# Reviewing a nanobody against an ArsR-type bacterial protein

A phenylalanine stood out at this site, an aromatic ring among helical leucines, with glutamates and other polar residues around them. It belonged to the target, a bacterial HTH arsR-type domain-containing protein, and the binder was a 121-residue nanobody (VHH). All structures and outcomes here came from computation, not experiment.

Target sequence: MSTPQPEEIQQVTQMFKMLSDPTRLKILLSLQEGERNVTSIAGEVHMEQSAVSHQLKLLKDNRIIKSERQGKTILYSLDDKHVVDILQKTFEHIHHR

Starting nanobody: QVQLVESGGGLVQAGGSLRLSCAASGYTFSNGLAGWFRQAPGKEREGVAAMNMILESELYADSVKGRFTISRDKGKNTVYLQMDSLKPEDTATYYCAARKVFTSSRGYQHWGQGTQVTVSS

Structure prediction before any mutation:
């Protein structure tokens, strides 16, 4: 039978919601250089670890970042190169103004 | 045309201090990442210090922590490296480098010509 279309508008809206928060954007900036644990991210963005952990969970649940357990530590990294490309273009656009 | 120009190098005795400057034209440091690198004769170039200008965060090589400080002057579009407690093993050519955020390239795209730092015993 026919293949149903995905609900693409809702998926795109959710992606932009994740990117539109200043705190989450700073976390993504911290991860652009590679994997980080929560302590390192919190230090780089100048925030409390509990606040950063909450935002990391939101980003992970929405597949913008991924995590890998390494012993007793969890390492986070960017998961979606298209999200990175969107962020790059957005920063380039702002610099042209 | 992006240009990075280092200055402030020279000859100094061990225990002394130097301040390196890197002025940019055709590029705005506040929009990206800046770093200082060094290369001694016969060795590979190594990162010394870096600054994410958006996050206002800094990273240092273990060999220079507590002795070197990266900073900037937003009004002058200039990045600095304050080098204190200099040791003979800090002798190298020091390079300023810059890159934009979220680039697909992992390396720095813009480099200065370098400035020589020589630390005598």
């Amino acid at each position: 039978m026919s293949t149903p279309q995905p609900e693409e508008i809702q998926q795109v809206t959710q992606m932009f919601k994740m990117l539109s928060d200043p705190t989450r954007l700073k976390i993504l900036l911290s991860l652009q250089e590679g994997e980080r644990n929560v302590t390192s991210i919190a230090g780089e963005v100048h925030m409390e670890q509990s606040a950063v952990s909450h935002q990391l969970k939101l980003l992970k649940d929405n597949r913008i970042i991924k995590s890998e357990r390494q012993g007793k530590t969890i390492l986070y990294s960017l998961d979606d190169k298209h999200v990175v490309d969107i962020l790059q273009k957005t920063f380039e656009h702002i610099h042209h103004r | 045309q992006v240009q990075l120009v280092e200055s402030g190098g020279g000859l100094v005795q061990a225990g002394g201090s130097l301040r390196l400057s890197c002025a940019a034209s055709g590029y705005t440091f506040s929009n990206g990442l800046a770093g200082w690198f060094r290369q001694a004769p016969g060795k590979e170039r190594e990162g010394v210090a870096a600054m994410n200008m958006i996050l206002e965060s800094e990273l240092y090589a273990d060999s220079v922590k507590g002795r070197f400080t990266i900073s900037r002057d937003k009004g002058k579009n200039t990045v600095y490296l304050q080098m204190d407690s200099l040791k003979p093993e800090d002798t190298a050519t020091y390079y300023c480098a810059a890159r934009k955020v979220f680039t697909s390239s992992r390396g720095y795209q813009h480099w200065g010509q370098g400035t020589q730092v020589t630390v005598s015993s």

Numbering runs sequentially along each chain. In the starting model, that phenylalanine, target F91, shared a hydrophobic patch with target L29, and both touched binder I54, V101 and F102. Binder L55 lay against target K26, L29 and S30. Every swap below was made in the binder, on the incumbent, meaning the best design up to that point.

## 1. L33M and F102Q

The predicted effect of L33M with F102Q was to weaken binding. In CDR3, F102 had nestled among target L28, L29, Q32, V84, L87, Q88 and F91, while L33 in CDR1 only grazed target Q32 and E33. The variant could not be placed reliably. A polar amide probably suited that largely hydrophobic pocket poorly, though neither swap was tested alone.

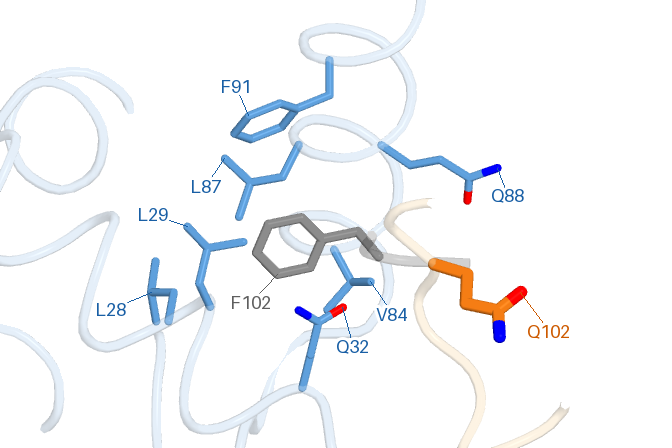
F102Q, laid onto the earlier design's pose, by target L28, L29, Q32, V84, L87, Q88 and F91, with the old side chain gray, the new one orange and target residues blue. Throughout, dashed lines are the polar contacts of just the one model drawn; the description keeps to bonds found in a majority of the models.

## 2. R99Q

For R99Q, the model expected binding to fall. This CDR3 arginine had only brushed target E33, yet with glutamine the binder's position became uncertain. A positive charge near that acid may have helped, or the arginine may have supported its own loop.

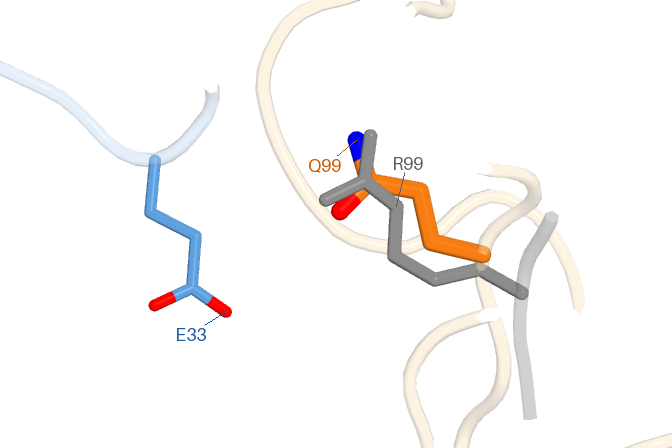
R99Q beside target E33.

## 3. V101R

With V101R, the binder's predicted hold loosened. The CDR3 valine had rested against target L29, Q32 and F91, and no dependable pose emerged for its replacement. A long, charged side chain probably fitted badly where a compact one had covered hydrophobic surface.

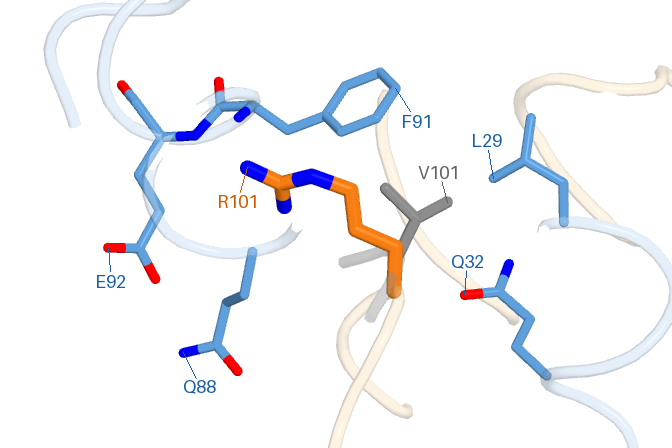
V101R with target L29, Q32, Q88, F91 and E92.

## 4. S104R

The S104R design was predicted to outperform the incumbent, and it took over. In CDR3, serine had scarcely reached target Q88, whereas arginine formed a salt bridge with target D85. Its length and charge apparently recruited an acid the binder had left unused. Binder L33 also settled against target E33.

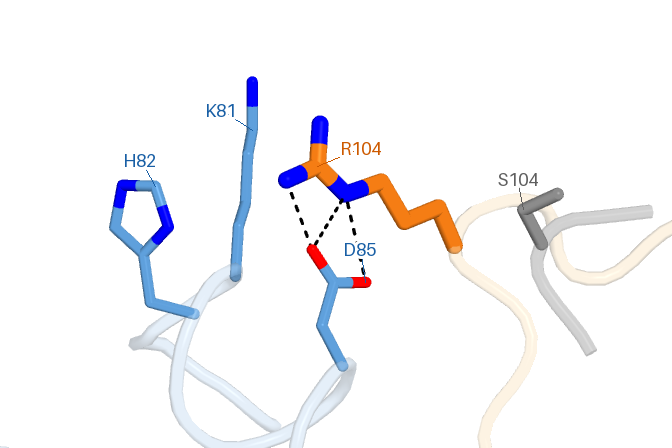
S104R with target K81, H82 and D85.

## 5. N31I

The modelled effect of N31I was weaker binding, so the S104R design stayed. Both side chains at this CDR1 position lay against target H95. The variant even added contacts with target E44, through binder L55 and a hydrogen bond from binder S57. The contacts did not explain the decline.

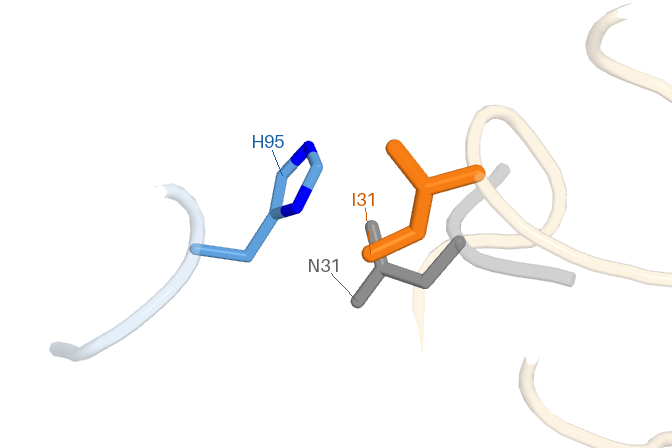
N31I beside target H95.

## 6. S57R and Y108F

For S57R with Y108F, the model expected binding to fall sharply. S57 in CDR2 had sat against target E44, and Y108 in CDR3 had skimmed target E33. The pair added bulk at one position and removed a hydroxyl at the other, leaving no trustworthy pose. This design could not separate their effects.

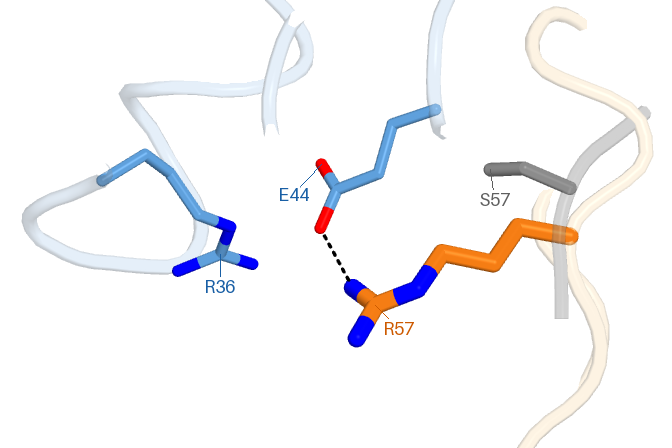
S57R with target R36 and E44.

## 7. L33S

With L33S, the predicted hold was essentially unchanged, and the incumbent remained. Leucine had leaned on target E33, which serine hardly reached, and binder V101 lost touch with target Q32. The leucine's contact therefore seemed to contribute little.

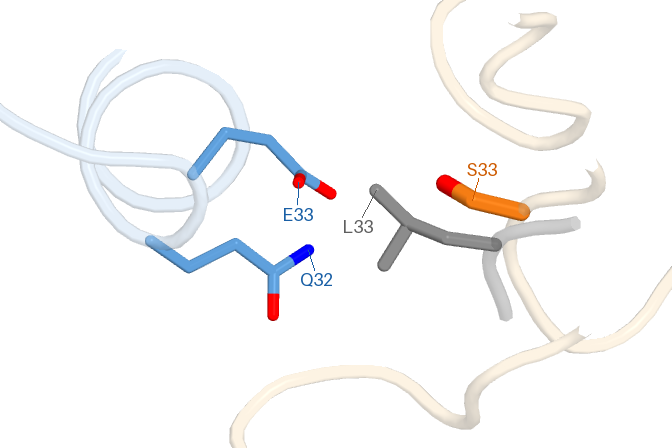
L33S with target Q32 and E33.

## 8. F102A and Y108L

The design carrying F102A and Y108L was predicted to perform far worse than the incumbent, and its placement was unreliable. Alanine could not fill the space that F102 had occupied among target L28, L29, V84, L87, Q88 and F91. That was the likelier cause, since Y108 had only grazed target E33, but the swaps were not isolated.

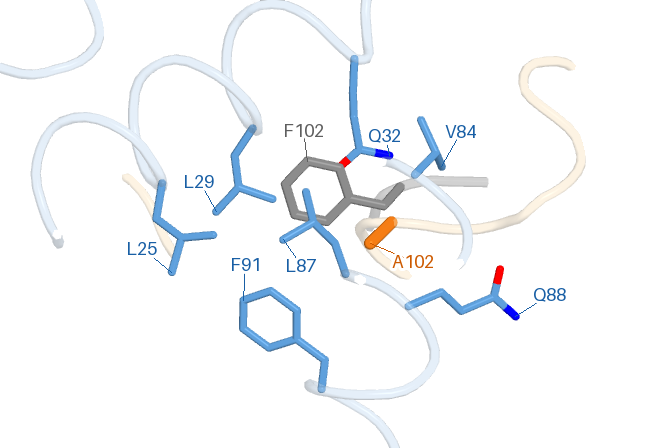
F102A with target L25, L29, Q32, V84, L87, Q88 and F91.

## 9. L33E and R104E

Together, L33E and R104E greatly weakened predicted binding. Binder L33 had touched target E33, and binder R104 had paired with target D85, so each swap put an acid where it could face another. No convincing pose was found. Repulsion was plausible at either position or both.

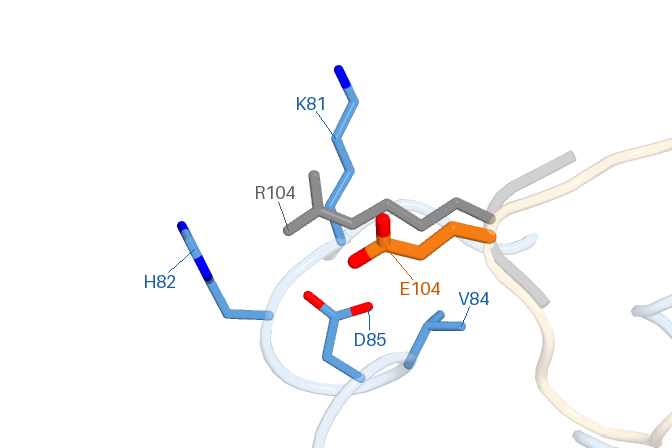
R104E, laid onto the earlier design's pose, with target K81, H82, V84 and D85.

## 10. N52D

For N52D, the model expected a steep fall in binding. The CDR2 asparagine had lain just within reach of target L29 and Q32, and the aspartate design could not be positioned with confidence. Aspartate is similar in size but charged and lacks the amide's hydrogen-bond donor, so chemistry seemed to matter even at this light contact.

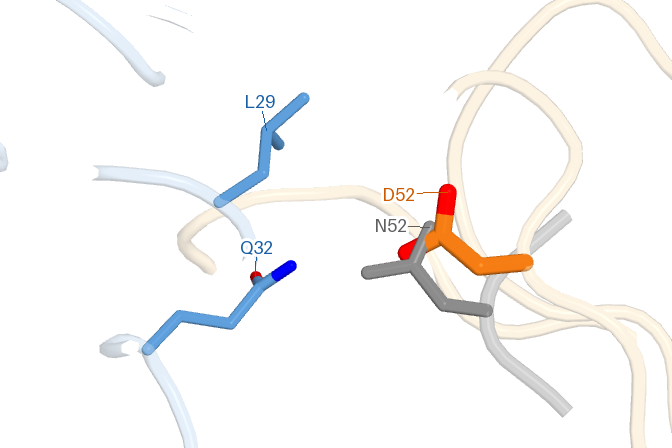
N52D with target L29 and Q32.

## 11. L33R

With L33R, the modelled hold loosened. Arginine kept the leucine's contact with target E33 and added a salt bridge to it, while binder V101 lost target Q32. L33S had lost that same contact without penalty, so the contacts left the result unexplained. A new salt bridge was no guarantee of improvement.

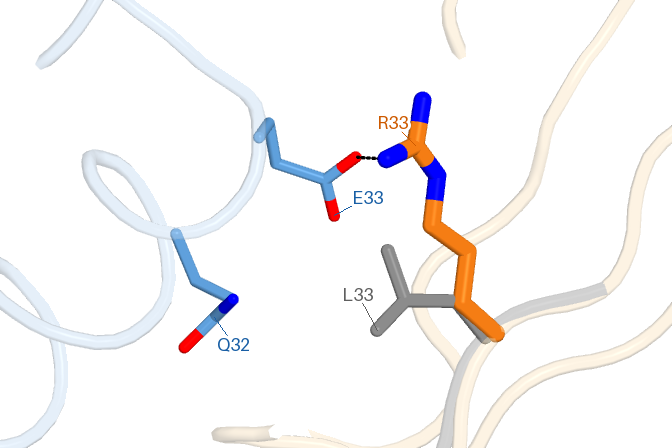
L33R with target Q32 and E33.

## 12. R106Y

The R106Y design was predicted to perform far better than the incumbent and replaced it, carrying S104R along. The CDR3 arginine had touched target E33 and hydrogen-bonded to its backbone. Tyrosine spread across target Q32, E33 and G34, suggesting that this loop suited a broad ring better than a flexible cation.

CDR2 engaged more closely too: binder N52 hydrogen-bonded to the backbone of target L29, while binder L55 met target E44 and binder S57 hydrogen-bonded to it. Binder L33 lost its contact with target E33.

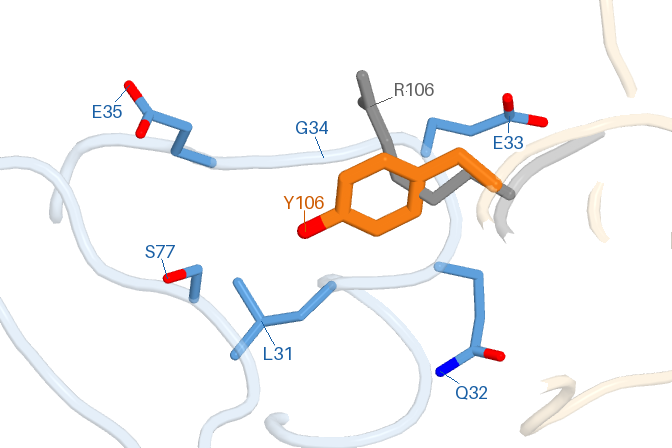
R106Y with target L31, Q32, E33, G34, E35 and S77.

## 13. S57R

On its own, S57R greatly weakened predicted binding. Arginine still touched target E44, but lost the serine's hydrogen bond and formed no salt bridge. Binder L33 regained target E33, while the N52 hydrogen bond went, as did the contacts of binder L55 with target E44 and binder Y108 with target E33. The extra bulk probably unsettled the surrounding fit, consistent with design 6.

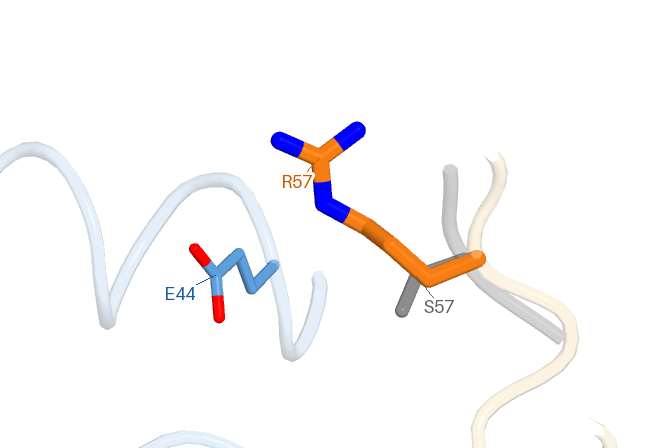
S57R beside target E44.

## 14. N52Y

For N52Y, the model expected binding to drop steeply. Asparagine had been donating a hydrogen bond to the backbone of target L29, and tyrosine yielded no credible pose. Taken with N52D, this suggested that the position needed a small, neutral donor.

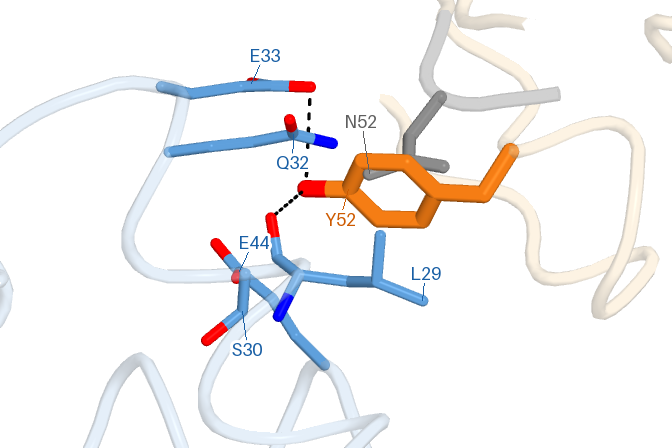
N52Y with target L29, S30, Q32, E33 and E44.

## 15. L59A

With L59A, the predicted hold loosened greatly. This CDR2 leucine had only skirted target E33 and R36, and alanine made no lasting contact. Binder N52 and S57 lost their hydrogen bonds. Binder L55 shifted from target E44 to V45 and the H46 backbone hydrogen bond seen at the start, and binder L33 again touched target E33. The leucine may have helped position CDR2.

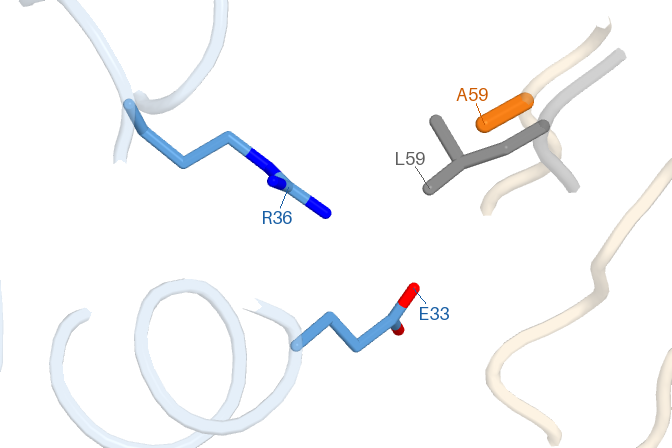
L59A with target E33 and R36.

## 16. R104I

The R104I design was predicted to fare far worse than the incumbent. Arginine had made a salt bridge with target D85 and a backbone hydrogen bond with target K81. Isoleucine merely rested against K81, and binder F102 lost a contact with target L78. Hydrophobic bulk apparently could not replace the charge pairing.

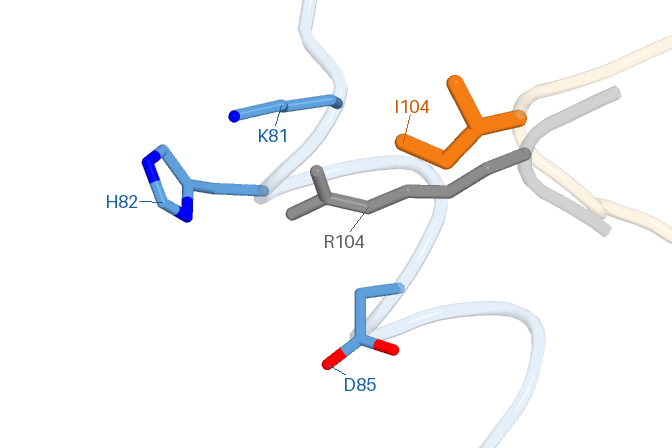
R104I with target K81, H82 and D85.

## 17. I54M

The modelled effect of I54M was much weaker binding. In CDR2, methionine touched target L29 and F91 just as isoleucine had, but binder K100 lost its salt bridge with target E92. The stiffer, branched isoleucine may have seated the binder better, though the contacts only partly explained so large a loss.

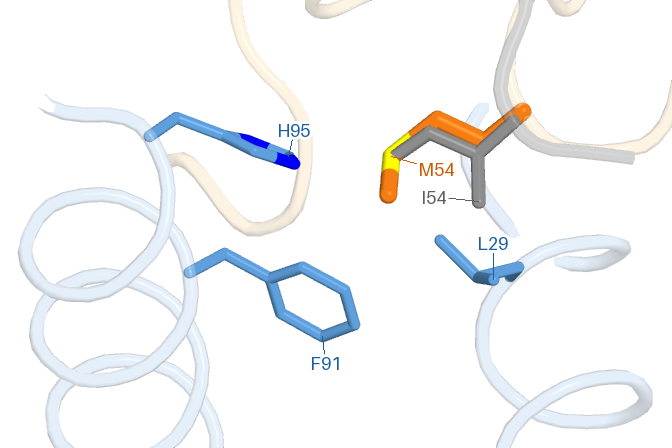
I54M with target L29, F91 and H95.

## 18. R104D

For R104D, the model expected binding to fall a long way. Aspartate gave up the arginine's bonds to target K81 and D85 and put a like charge close to D85. Binder K100 also lost target E92, and binder F102 lost target L78. Arginine's advantage over serine, isoleucine and aspartate pointed to a preference for positive charge here.

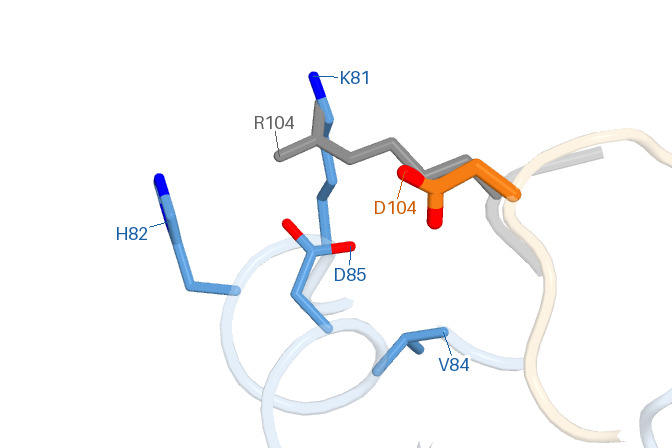
R104D with target K81, H82, V84 and D85.

## 19. A50Y and G107E

With A50Y and G107E, the predicted hold tightened, and both swaps were kept. In CDR2, tyrosine lay against target E33, which alanine had hardly reached, and binder L59 gained contact with target R36. Neither glycine nor glutamate at CDR3 position 107 touched the target consistently. The ring offered the more visible explanation, but neither swap could be credited alone.

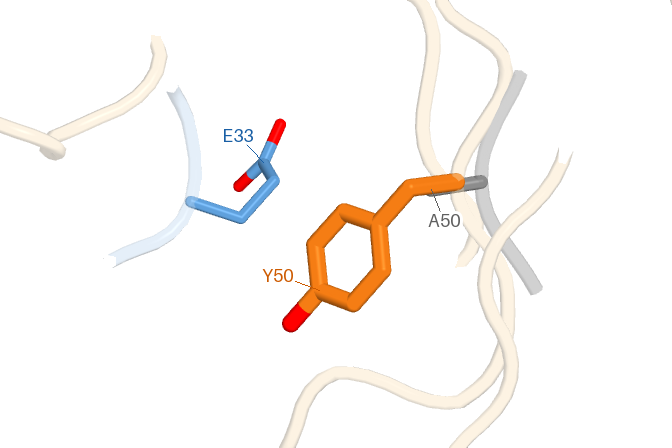
A50Y beside target E33.

## What this target wanted

Design 19 was the best overall, combining A50Y, S104R, R106Y and G107E. Its interface was modelled with confidence, and it was predicted to bind far better than the starting nanobody.

Final nanobody: QVQLVESGGGLVQAGGSLRLSCAASGYTFSNGLAGWFRQAPGKEREGVAYMNMILESELYADSVKGRFTISRDKGKNTVYLQMDSLKPEDTATYYCAARKVFTRSYEYQHWGQGTQVTVSS

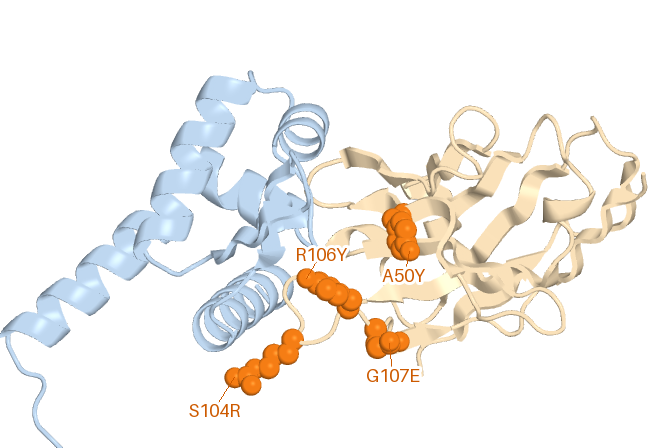
The whole final complex, with the target pale blue, the binder pale orange and side chains differing from the start as orange spheres.

The predictions favored a hydrophobic center, with branched binder I54 and V101 over target L29 and F91. Beside them, binder F102 filled the pocket lined by target L28, L29, L78, L87 and F91, although it was only ever changed alongside another residue.

Around that center, they favored arginine at binder 104 for target D85 and tyrosine at 106 across the target's Q32 to G34 loop. CDR2 did best with small hydrogen-bonding side chains, N52 for the target L29 backbone and S57 for target E44, and with leucine retained at 59. Binder N31 and R99 each beat the one alternative tried, and Y50 was supported only together with E107.

The predictions disfavored charge at binder 101, methionine at 54, an acid or isoleucine at 104, an acid or large ring at 52, and shrinking L59. A nearby target glutamate was not reason enough to add arginine, which lowered predicted binding at both binder 33 and 57.